# Mutating a minibinder against an SCP2 domain

## The starting design

The target is an SCP2 domain-containing protein from Alphaproteobacteria, possibly just one domain of it, and the binder is a helical minibinder of 84 residues.

Target sequence: MTLQELADRITTNLQNKDVAEGLIDLHLTDMGHVHVDLTKKTAKAADAGLQGPNSYVEISSDNLKKIRDGQLHPAMALMTRKIKVRGDLELVGQVAKLMKS

Starting binder sequence: SRFSPEERRELREELKGFSPEGLAKLREEVRRYFGDDEVWEELRENDPEEYEEFAAFKEEFGEDFERLLSLSPEEFYEAFVRLN

In silico complex, binder last:
């Protein structure tokens, strides 16, 4: 899956969802960034991180795939430092739910 | 130790951002994973590298982590930040 395909999937999954507001910088360490705007319900691929996001998530594309496939639990990913998170963690949880569908 | 002091410090700071409910959920997910033999066997068969990494985590933190799982979310956070 390309970074733009991931961004498009997130945008699609945001539609018709009741989500909190905020800006998330999803950093795929091997691919680049996805700027997720929960307020506008959009996500866009980018080469650089967001300025001043409410939440920041850092993960490799391989580990993200493992989480989506059910082979890596998000809690274990955090405890084993495969995912790093900062800021408003409620927003991070919302993005994680969107990626599993 | 498999985690550097910097990695442990970073994890402690990230956990401070969790609500009590978030920490309780994190604890429950970890408890479920440690207690499910089918999850371990499936992981070993399908992703042996990940299995080895999680097994090393469990060995390094296992007794401490089992004790931590009996704590309240606030107690869990405080005890975990002391594990470095």
């Amino acid at each position: 899956m390309t970074l733009q395909e991931l961004a498009d999937r997130i945008t699609t999954n945001l539609q018709n969802k009741d989500v909190a507001e905020g800006l998330i910088d999803l950093h795929l360490t091997d691919m680049g960034h996805v700027h997720v705007d929960l307020t506008k319900k959009t996500a866009k691929a980018a080469d650089a991180g967001l300025q001043g996001p409410n939440s920041y998530v850092e993960i490799s594309s391989d580990n993200l795939k493992k989480i989506r496939d059910g082979q890596l639990h998000p809690a274990m990913a955090l405890m084993t430092r495969k995912i790093k998170v900062r800021g408003d963690l409620e927003l991070v949880g919302q993005v994680a739910k969107l990626m599993k569908s | 130790s498999r985690f550097s002091p910097e990695e442990r410090r970073e994890l402690r700071e990230e956990l401070k951002g969790f609500s009590p409910e978030g920490l309780a959920k994190l604890r429950e997910e970890v408890r479920r994973y440690f207690g499910d033999d089918e999850v371990w066997e499936e992981l070993r068969e399908n992703d042996p590298e990940e299995y080895e990494e999680f097994a090393a985590f469990k060995e390094e933190f296992g007794e401490d982590f089992e004790r931590l799982l009996s704590l309240s979310p606030e107690e869990f956070y405080e005890a975990f930040v002391r594990l470095n």

All structures and binding effects here are computed estimates, untested by experiment.

The binder gathers L11, F18, L26, V30, Y33, F54, F57, F65 and F80 around a hydrophobic, largely helical stretch of the target that includes A75, M76, L78 and M79. Acidic side chains line the rim. On binder helix 1, E10 forms salt bridges with target R81 and K84, and E14 with R81. Further round, binder D47, E50 and E53 pair with target K66 or K82.

Each variant adds mutations to the running best, initially this design, and is compared with it.

## G22A/D47N

G22A/D47N is predicted to be tolerated, with essentially no change, so the starting design stays. Binder A22 only grazes target L89. In a binder loop, N47 gives up the aspartate's salt bridge and merely brushes target K66 and Q71, suggesting that this charge pair is dispensable.

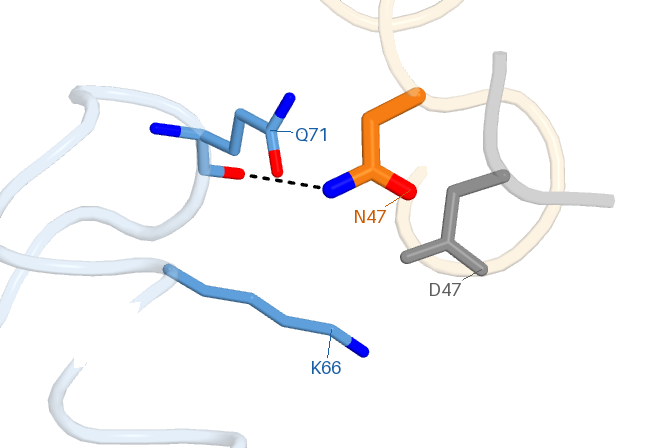
D47N beside target K66 and Q71, with the old side chain gray, the new one orange and target residues blue. Each close-up shows one of several predicted models, with close polar atoms joined by dashes; the text counts only contacts that most of the models share.

## F3L/F18Y

F3L/F18Y is predicted to be strongly advantageous and becomes the running best. Binder L3 lies against target T80 and R81, as the phenylalanine did. Y18, also in a loop, keeps the ring's contacts with target L78 and L89, adds V85, and hydrogen-bonds to the V85 backbone. A hydroxyl anchoring the ring to a target strand plausibly explains the gain, though neither mutation is tested alone.

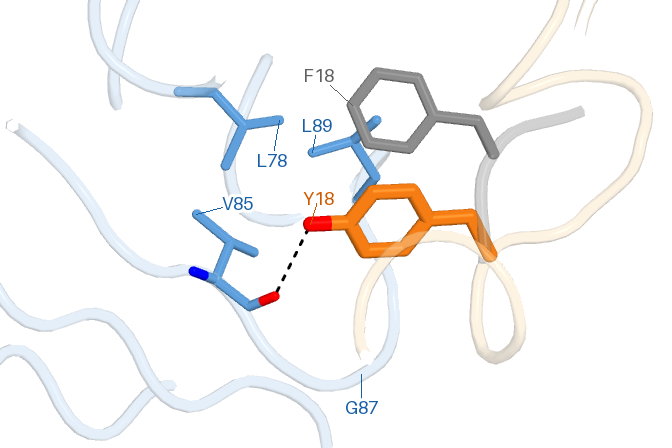
F18Y with target L78, V85, G87 and L89.

## L26R/E50D

For L26R/E50D, the prediction is severely damaging, and no reliable binding pose emerges. L26, on binder helix 2, had rested on target A75, L78 and L89, a nonpolar patch ill suited to arginine's charge. Shortening binder E50 may also strain its salt bridge with target K82.

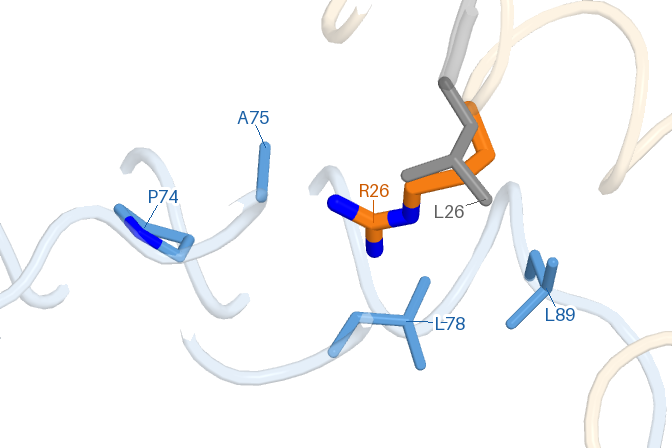
L26R with target P74, A75, L78 and L89.

## L11V/Y33F/E50Q/E53F

L11V/Y33F/E50Q/E53F is predicted to be highly damaging, leaving the binder's placement uncertain. E50 and E53, on binder helix 4, both paired with target K82, and neither replacement is charged. Valine also shortens binder L11, which met target M79 and R81, while Y33F removes a hydroxyl near target H73 and M76. Losing both acids is a reasonable suspect.

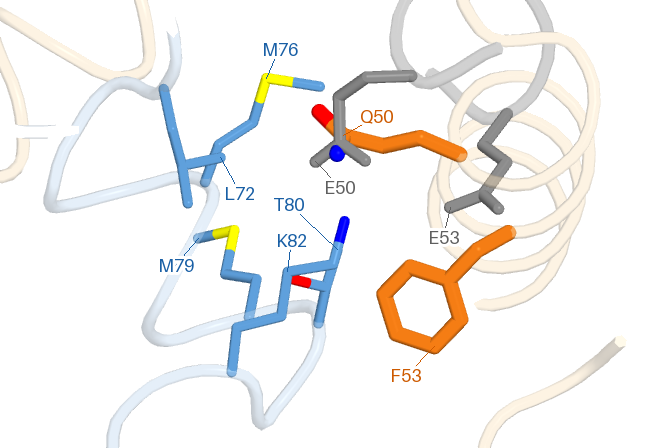
E50Q and E53F with target L72, M76, M79, T80 and K82.

## E7H/E14Q

With E7H/E14Q, the modeled effect is strongly damaging, and the complex cannot be placed with confidence. Binder E7 lay against target R81. E14 formed a salt bridge with that arginine, lay along target K84 to R86 and hydrogen-bonded to the V85 backbone. Glutamine keeps the shape but loses the charge, so this basic patch may need an acid.

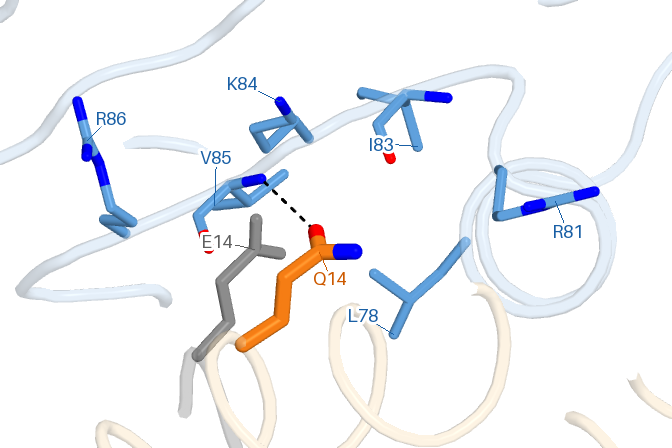
E14Q with target L78, R81, I83, K84, V85 and R86.

## L26V/E29T

L26V/E29T is expected to be very damaging, with no dependable pose. Both replacements on binder helix 2 are shorter and beta-branched, which helices tend to disfavor. Valine may fall short of target A75, L78 and L89, and threonine may miss the hydrogen bond that E29 made to target H73.

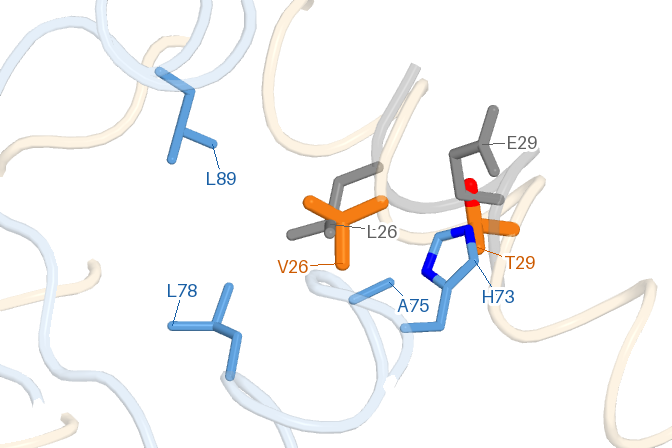
L26V and E29T with target H73, A75, L78 and L89.

## L3R/E14M/F54P/Y77M

The combination L3R/E14M/F54P/Y77M is predicted to be severely damaging and yields no convincing complex. L3R puts positive charge beside target R81 just as E14M removes that residue's salt bridge. Proline may distort binder helix 4, where F54 covered target M76 and T80, and Y77M takes a ring away from target M79. Any of these could contribute.

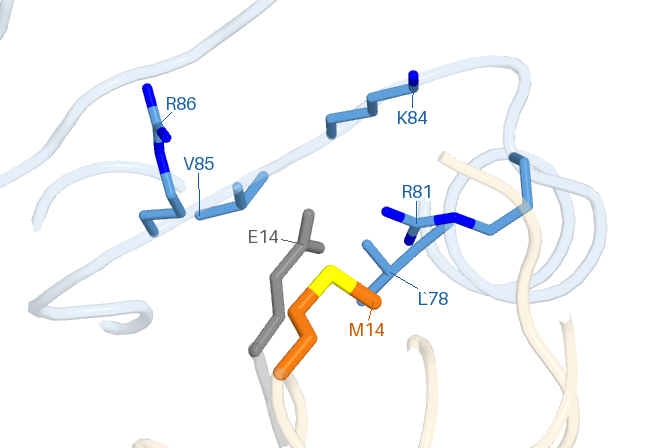
E14M, with the variant laid onto the earlier design's pose, beside target L78, R81, K84, V85 and R86.

## E14V/E50Q

E14V/E50Q is computed to be strongly damaging, and its binding position is unresolved. It removes the acids that paired with target R81 and K82, one on binder helix 1 and one on helix 4. Charge pairing on the rim appears to matter, though the two losses cannot be separated.

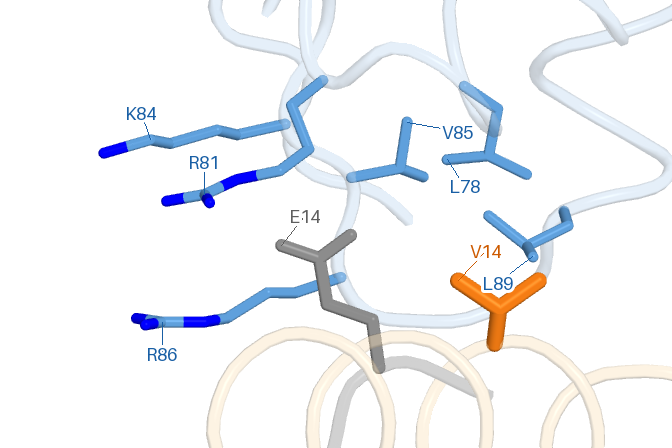
E14V with target L78, R81, K84, V85, R86 and L89.

## E7P/L43F/F54V/F80L

E7P/L43F/F54V/F80L is predicted to be highly damaging, without a trustworthy pose. Smaller side chains replace the binder rings that covered target M76 and T80 (F54) and M79 (F80), probably leaving gaps. Proline also enters binder helix 1 near target R81, and position 43, which only skimmed target Q71, grows bulkier.

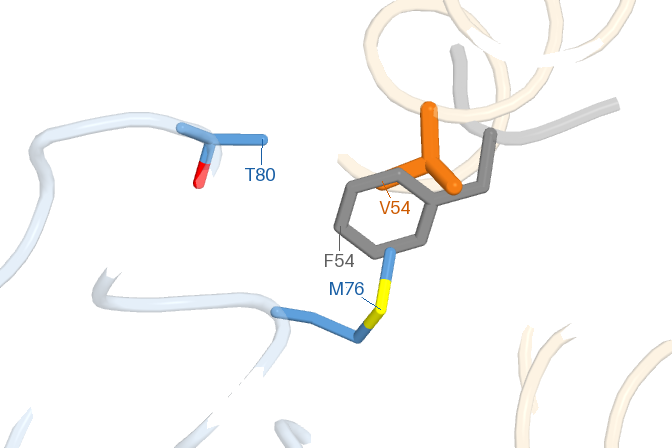
F54V with target M76 and T80.

## E14D/Y33F/D47N/Y77W

E14D/Y33F/D47N/Y77W is predicted to be advantageous and takes over as the running best. Binder D14 loses the hydrogen bond to the target V85 backbone but forms salt bridges with both R81 and R86, suggesting that charge matters more here than length. N47 exchanges a salt bridge with target K66 for a hydrogen bond to the Q71 backbone.

Binder F33 still meets target H73 and M76, and W77 still meets M79. No single mutation can be credited, but Y33F now looks an unlikely sole cause of the earlier loss.

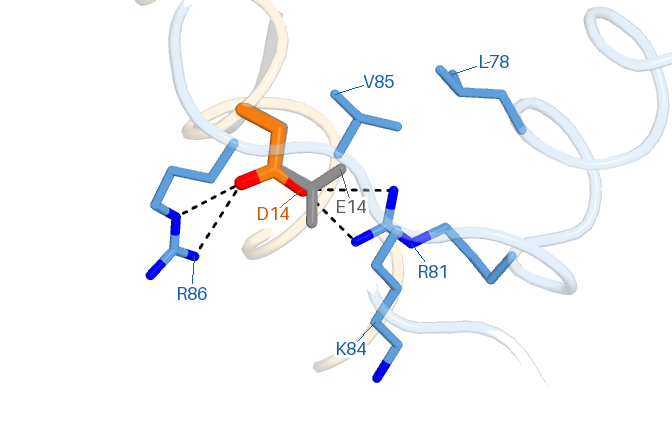
E14D with target L78, R81, K84, V85 and R86.

## E10V/F34H/L43Q/N47V

For E10V/F34H/L43Q/N47V, the predicted effect is damaging, and the pose shifts. Binder V10 loses the salt bridge to target K84, H34 leaves M76, and V47 trades the Q71 hydrogen bond for contact with L72. Binder D14 switches from target R81 to K84. Q43 gains hydrogen bonds to the target backbone at Q71 and H73, but these apparently do not compensate.

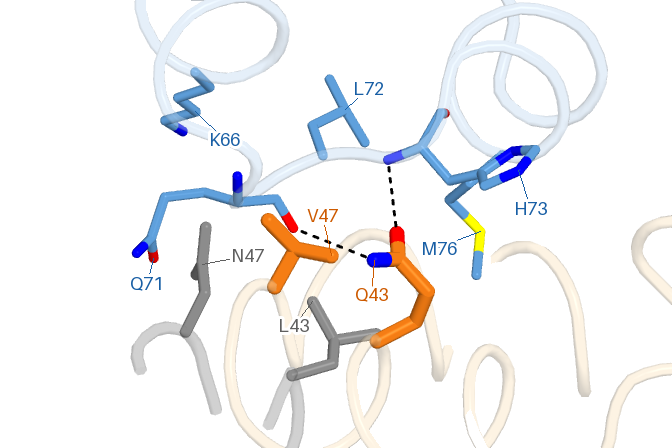
L43Q and N47V with target K66, Q71, L72, H73 and M76.

## Y18S/F54K

Y18S/F54K is predicted to be very damaging. Binder S18 retains only target L89, losing L78, V85 and the backbone hydrogen bond. Where F54 covered target L72 and M76, lysine scarcely reaches M76. Both hydrophobic patches lose an aromatic ring, which probably accounts for the cost.

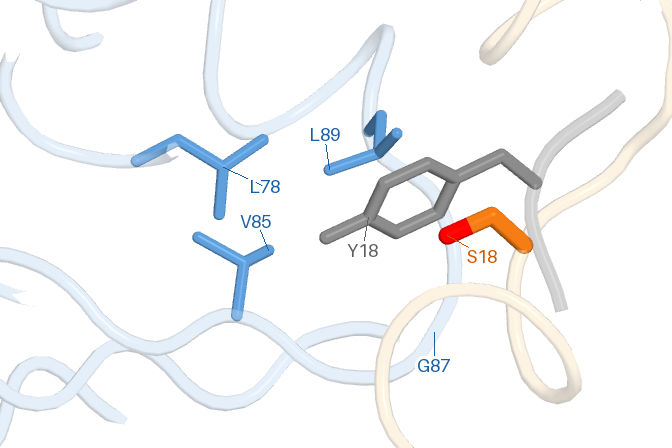
Y18S with target L78, V85, G87 and L89.

## L3F/D14E/F33D/W77Y

L3F/D14E/F33D/W77Y is expected to be damaging. Three of these mutations restore starting residues: binder F3 keeps the same partners, E14 regains the target V85 hydrogen bond but loses the R86 salt bridge, and Y77 has no steady contact. Binder D33 still touches target H73 and M76, but a charge beside methionine may be a poor substitute for a ring.

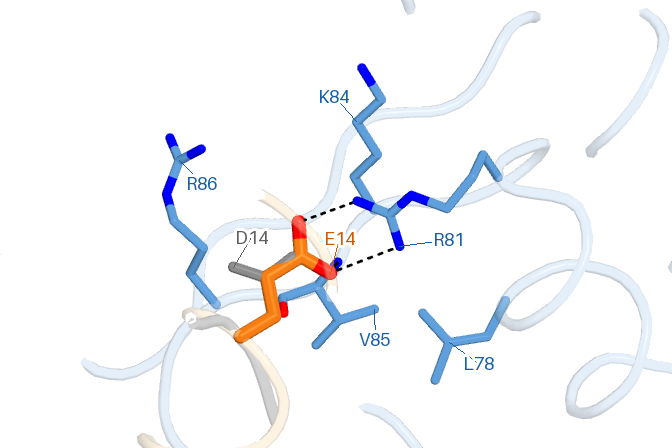
D14E with target L78, R81, K84, V85 and R86.

## F57I/W77F

The pair F57I/W77F is predicted to be advantageous and is carried forward as the running best. F57, on binder helix 4, met target M76, M79 and T80, whereas isoleucine only brushes M76 and T80. F77, on helix 6, stays on M79. Elsewhere, binder L11 gains target M79, V30 moves from M79 to M76, and E10 pairs with R81. Smaller side chains may let their neighbors settle, but the contacts give no clear explanation.

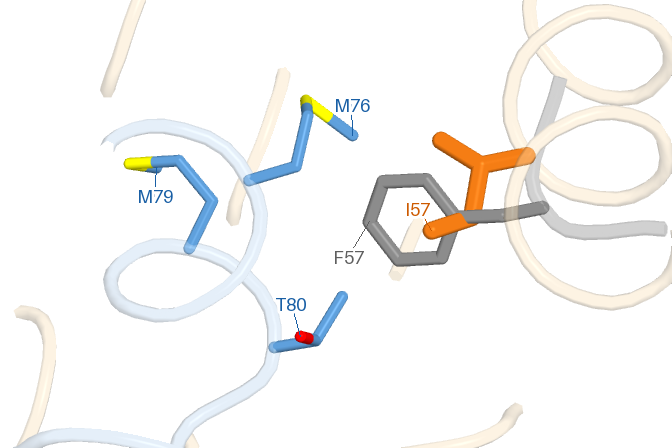
F57I with target M76, M79 and T80.

## L26I/L43K

L26I/L43K is predicted to be strongly damaging. Binder I26 keeps target L89 but swaps A75 for L78, and K43 only grazes H73. Meanwhile, binder L11 leaves target M79, F33 leaves H73, and N47 loses its hydrogen bond to Q71. Even a leucine isomer may disturb the fit, although the new lysine could equally be responsible.

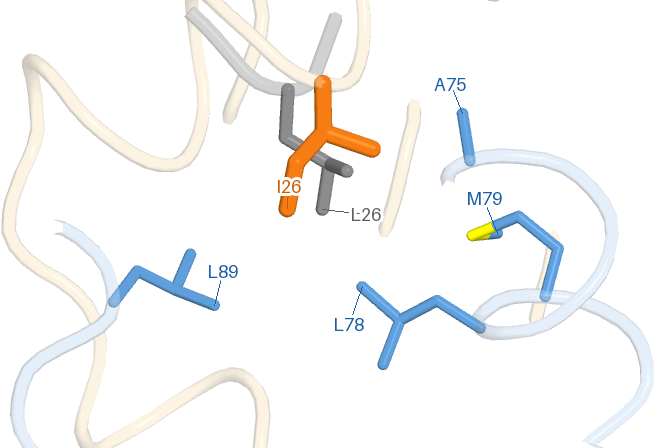
L26I with target A75, L78, M79 and L89.

## R31K/F80Y

R31K/F80Y is predicted to be tolerated, with a neutral effect, and is not carried forward. Binder position 31 has no steady target contact with either side chain. Y80 stays on target M79 and adds a hydrogen bond to its backbone. An extra hydrogen bond need not bring a net gain, perhaps because the hydroxyl must give up water to form it.

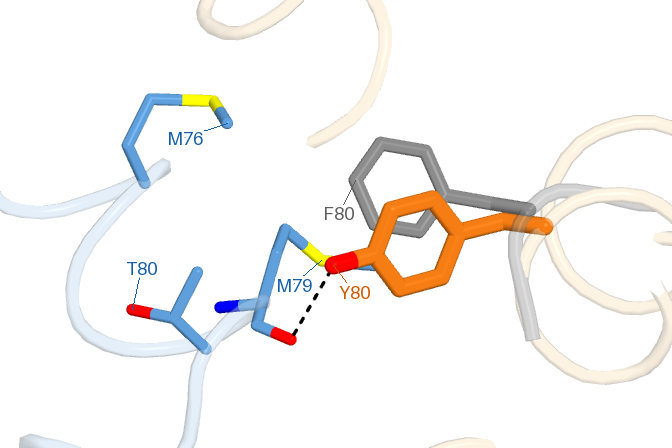
F80Y with target M76, M79 and T80.

## K25Q/L26F/F33V/F77L

With K25Q/L26F/F33V/F77L, the modeled outcome is damaging. Binder Q25 turns a salt bridge with target E90 into a hydrogen bond. F26 adds target L78 and M79 to A75 and L89, and V33 retains H73 and M76, but L77 loses M79. The broader contact at binder position 26 seems not to offset the loss of a charge and two rings.

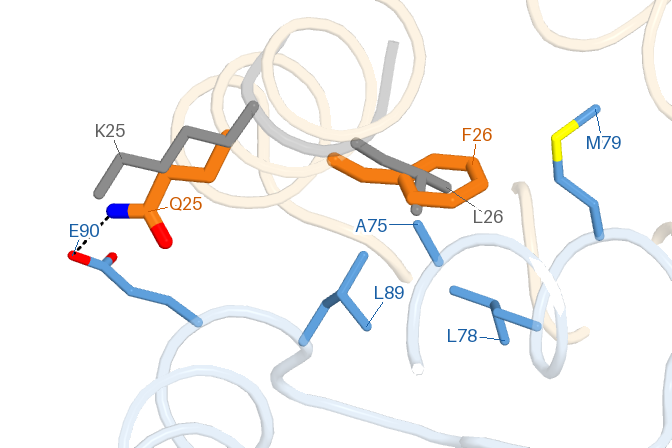
L26F and K25Q with target A75, L78, M79, L89 and E90.

## F33H/F77Y

F33H/F77Y is predicted to be severely damaging. Binder H33 still meets target H73 and M76, and Y77 still meets M79, so the contacts do not explain the drop. Both rings become more polar, which may be costly beside methionines. Since tyrosine at binder position 77 served in earlier running bests, histidine is the likelier suspect.

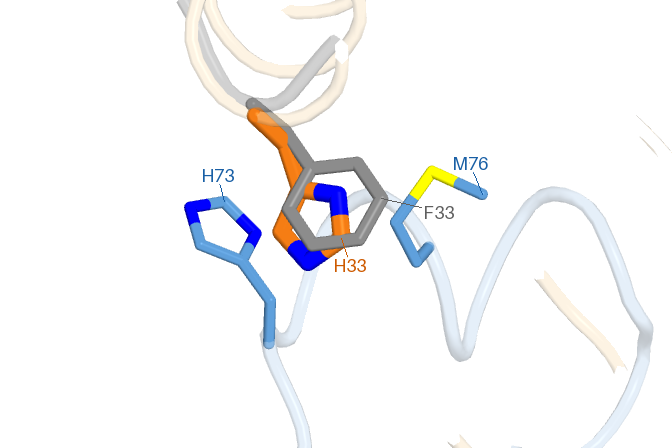
F33H with target H73 and M76.

## E50K/F77I

E50K/F77I is computed to be highly damaging. Neither new side chain keeps a steady target contact. Binder E50 had touched target L72 and paired with K82, which lysine would tend to repel, and F77 had covered M79. Binder N47 also loses its hydrogen bond to target Q71.

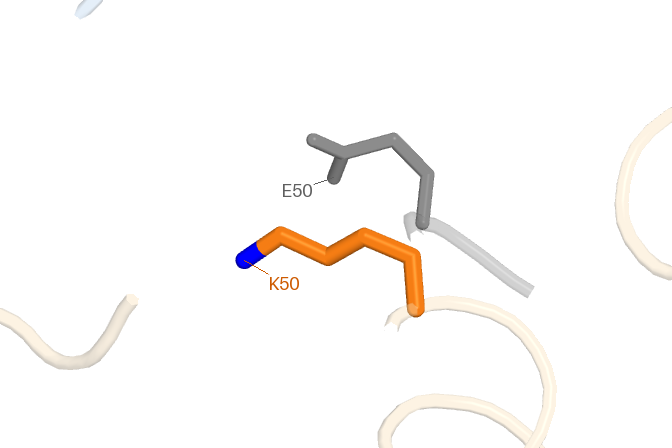
E50K, with the old binder laid onto the new pose and no target residue close enough to be drawn.

## The final design

The best design overall is the one reached with F57I/W77F. Relative to the start, it carries F3L/E14D/F18Y/Y33F/D47N/F57I/Y77F, a set predicted to be strongly advantageous, and its interface is modeled with confidence.

Final binder sequence: SRLSPEERRELREDLKGYSPEGLAKLREEVRRFFGDDEVWEELRENNPEEYEEFAAIKEEFGEDFERLLSLSPEEFFEAFVRLN

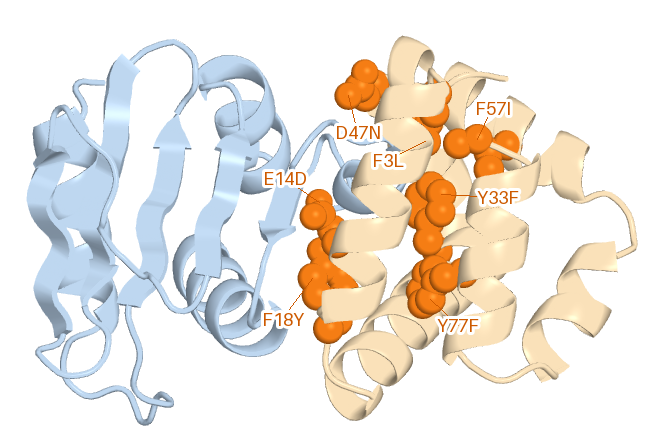
The final complex, with the target pale blue, the binder pale orange and the side chains that differ from the start as orange spheres.

## What this target wants from a binder

The predictions favor nonpolar cover for the target's two methionines, though every inference rests on mutations made in groups. Binder V30, F33, F34 and F54 surround target M76, while L11, F77 and F80 meet M79. Rings are favored at binder positions 33, 54 and 77, whereas 57 accepts isoleucine. Leucine is favored at 26, against target A75 and L89, where every variant with a replacement fares worse.

At the edge, the models favor binder Y18, which combines contact with target L78 and L89 with a hydrogen bond to the V85 backbone. Binder N47 and N84 also bond to the target backbone, at Q71 and M79.

The basic rim appears to want acids: binder E10 and D14 facing target R81, K84 and R86, and E50 and E53 facing K82. Aspartate is accommodated at 14, while 50 does best as glutamate. Binder K25 supplies the opposite charge for target E90.

The predictions argue against neutralizing or reversing these charges, placing charged or more polar groups against the hydrophobic center, shrinking the rings at binder positions 18 and 54, and putting proline in the interface helices.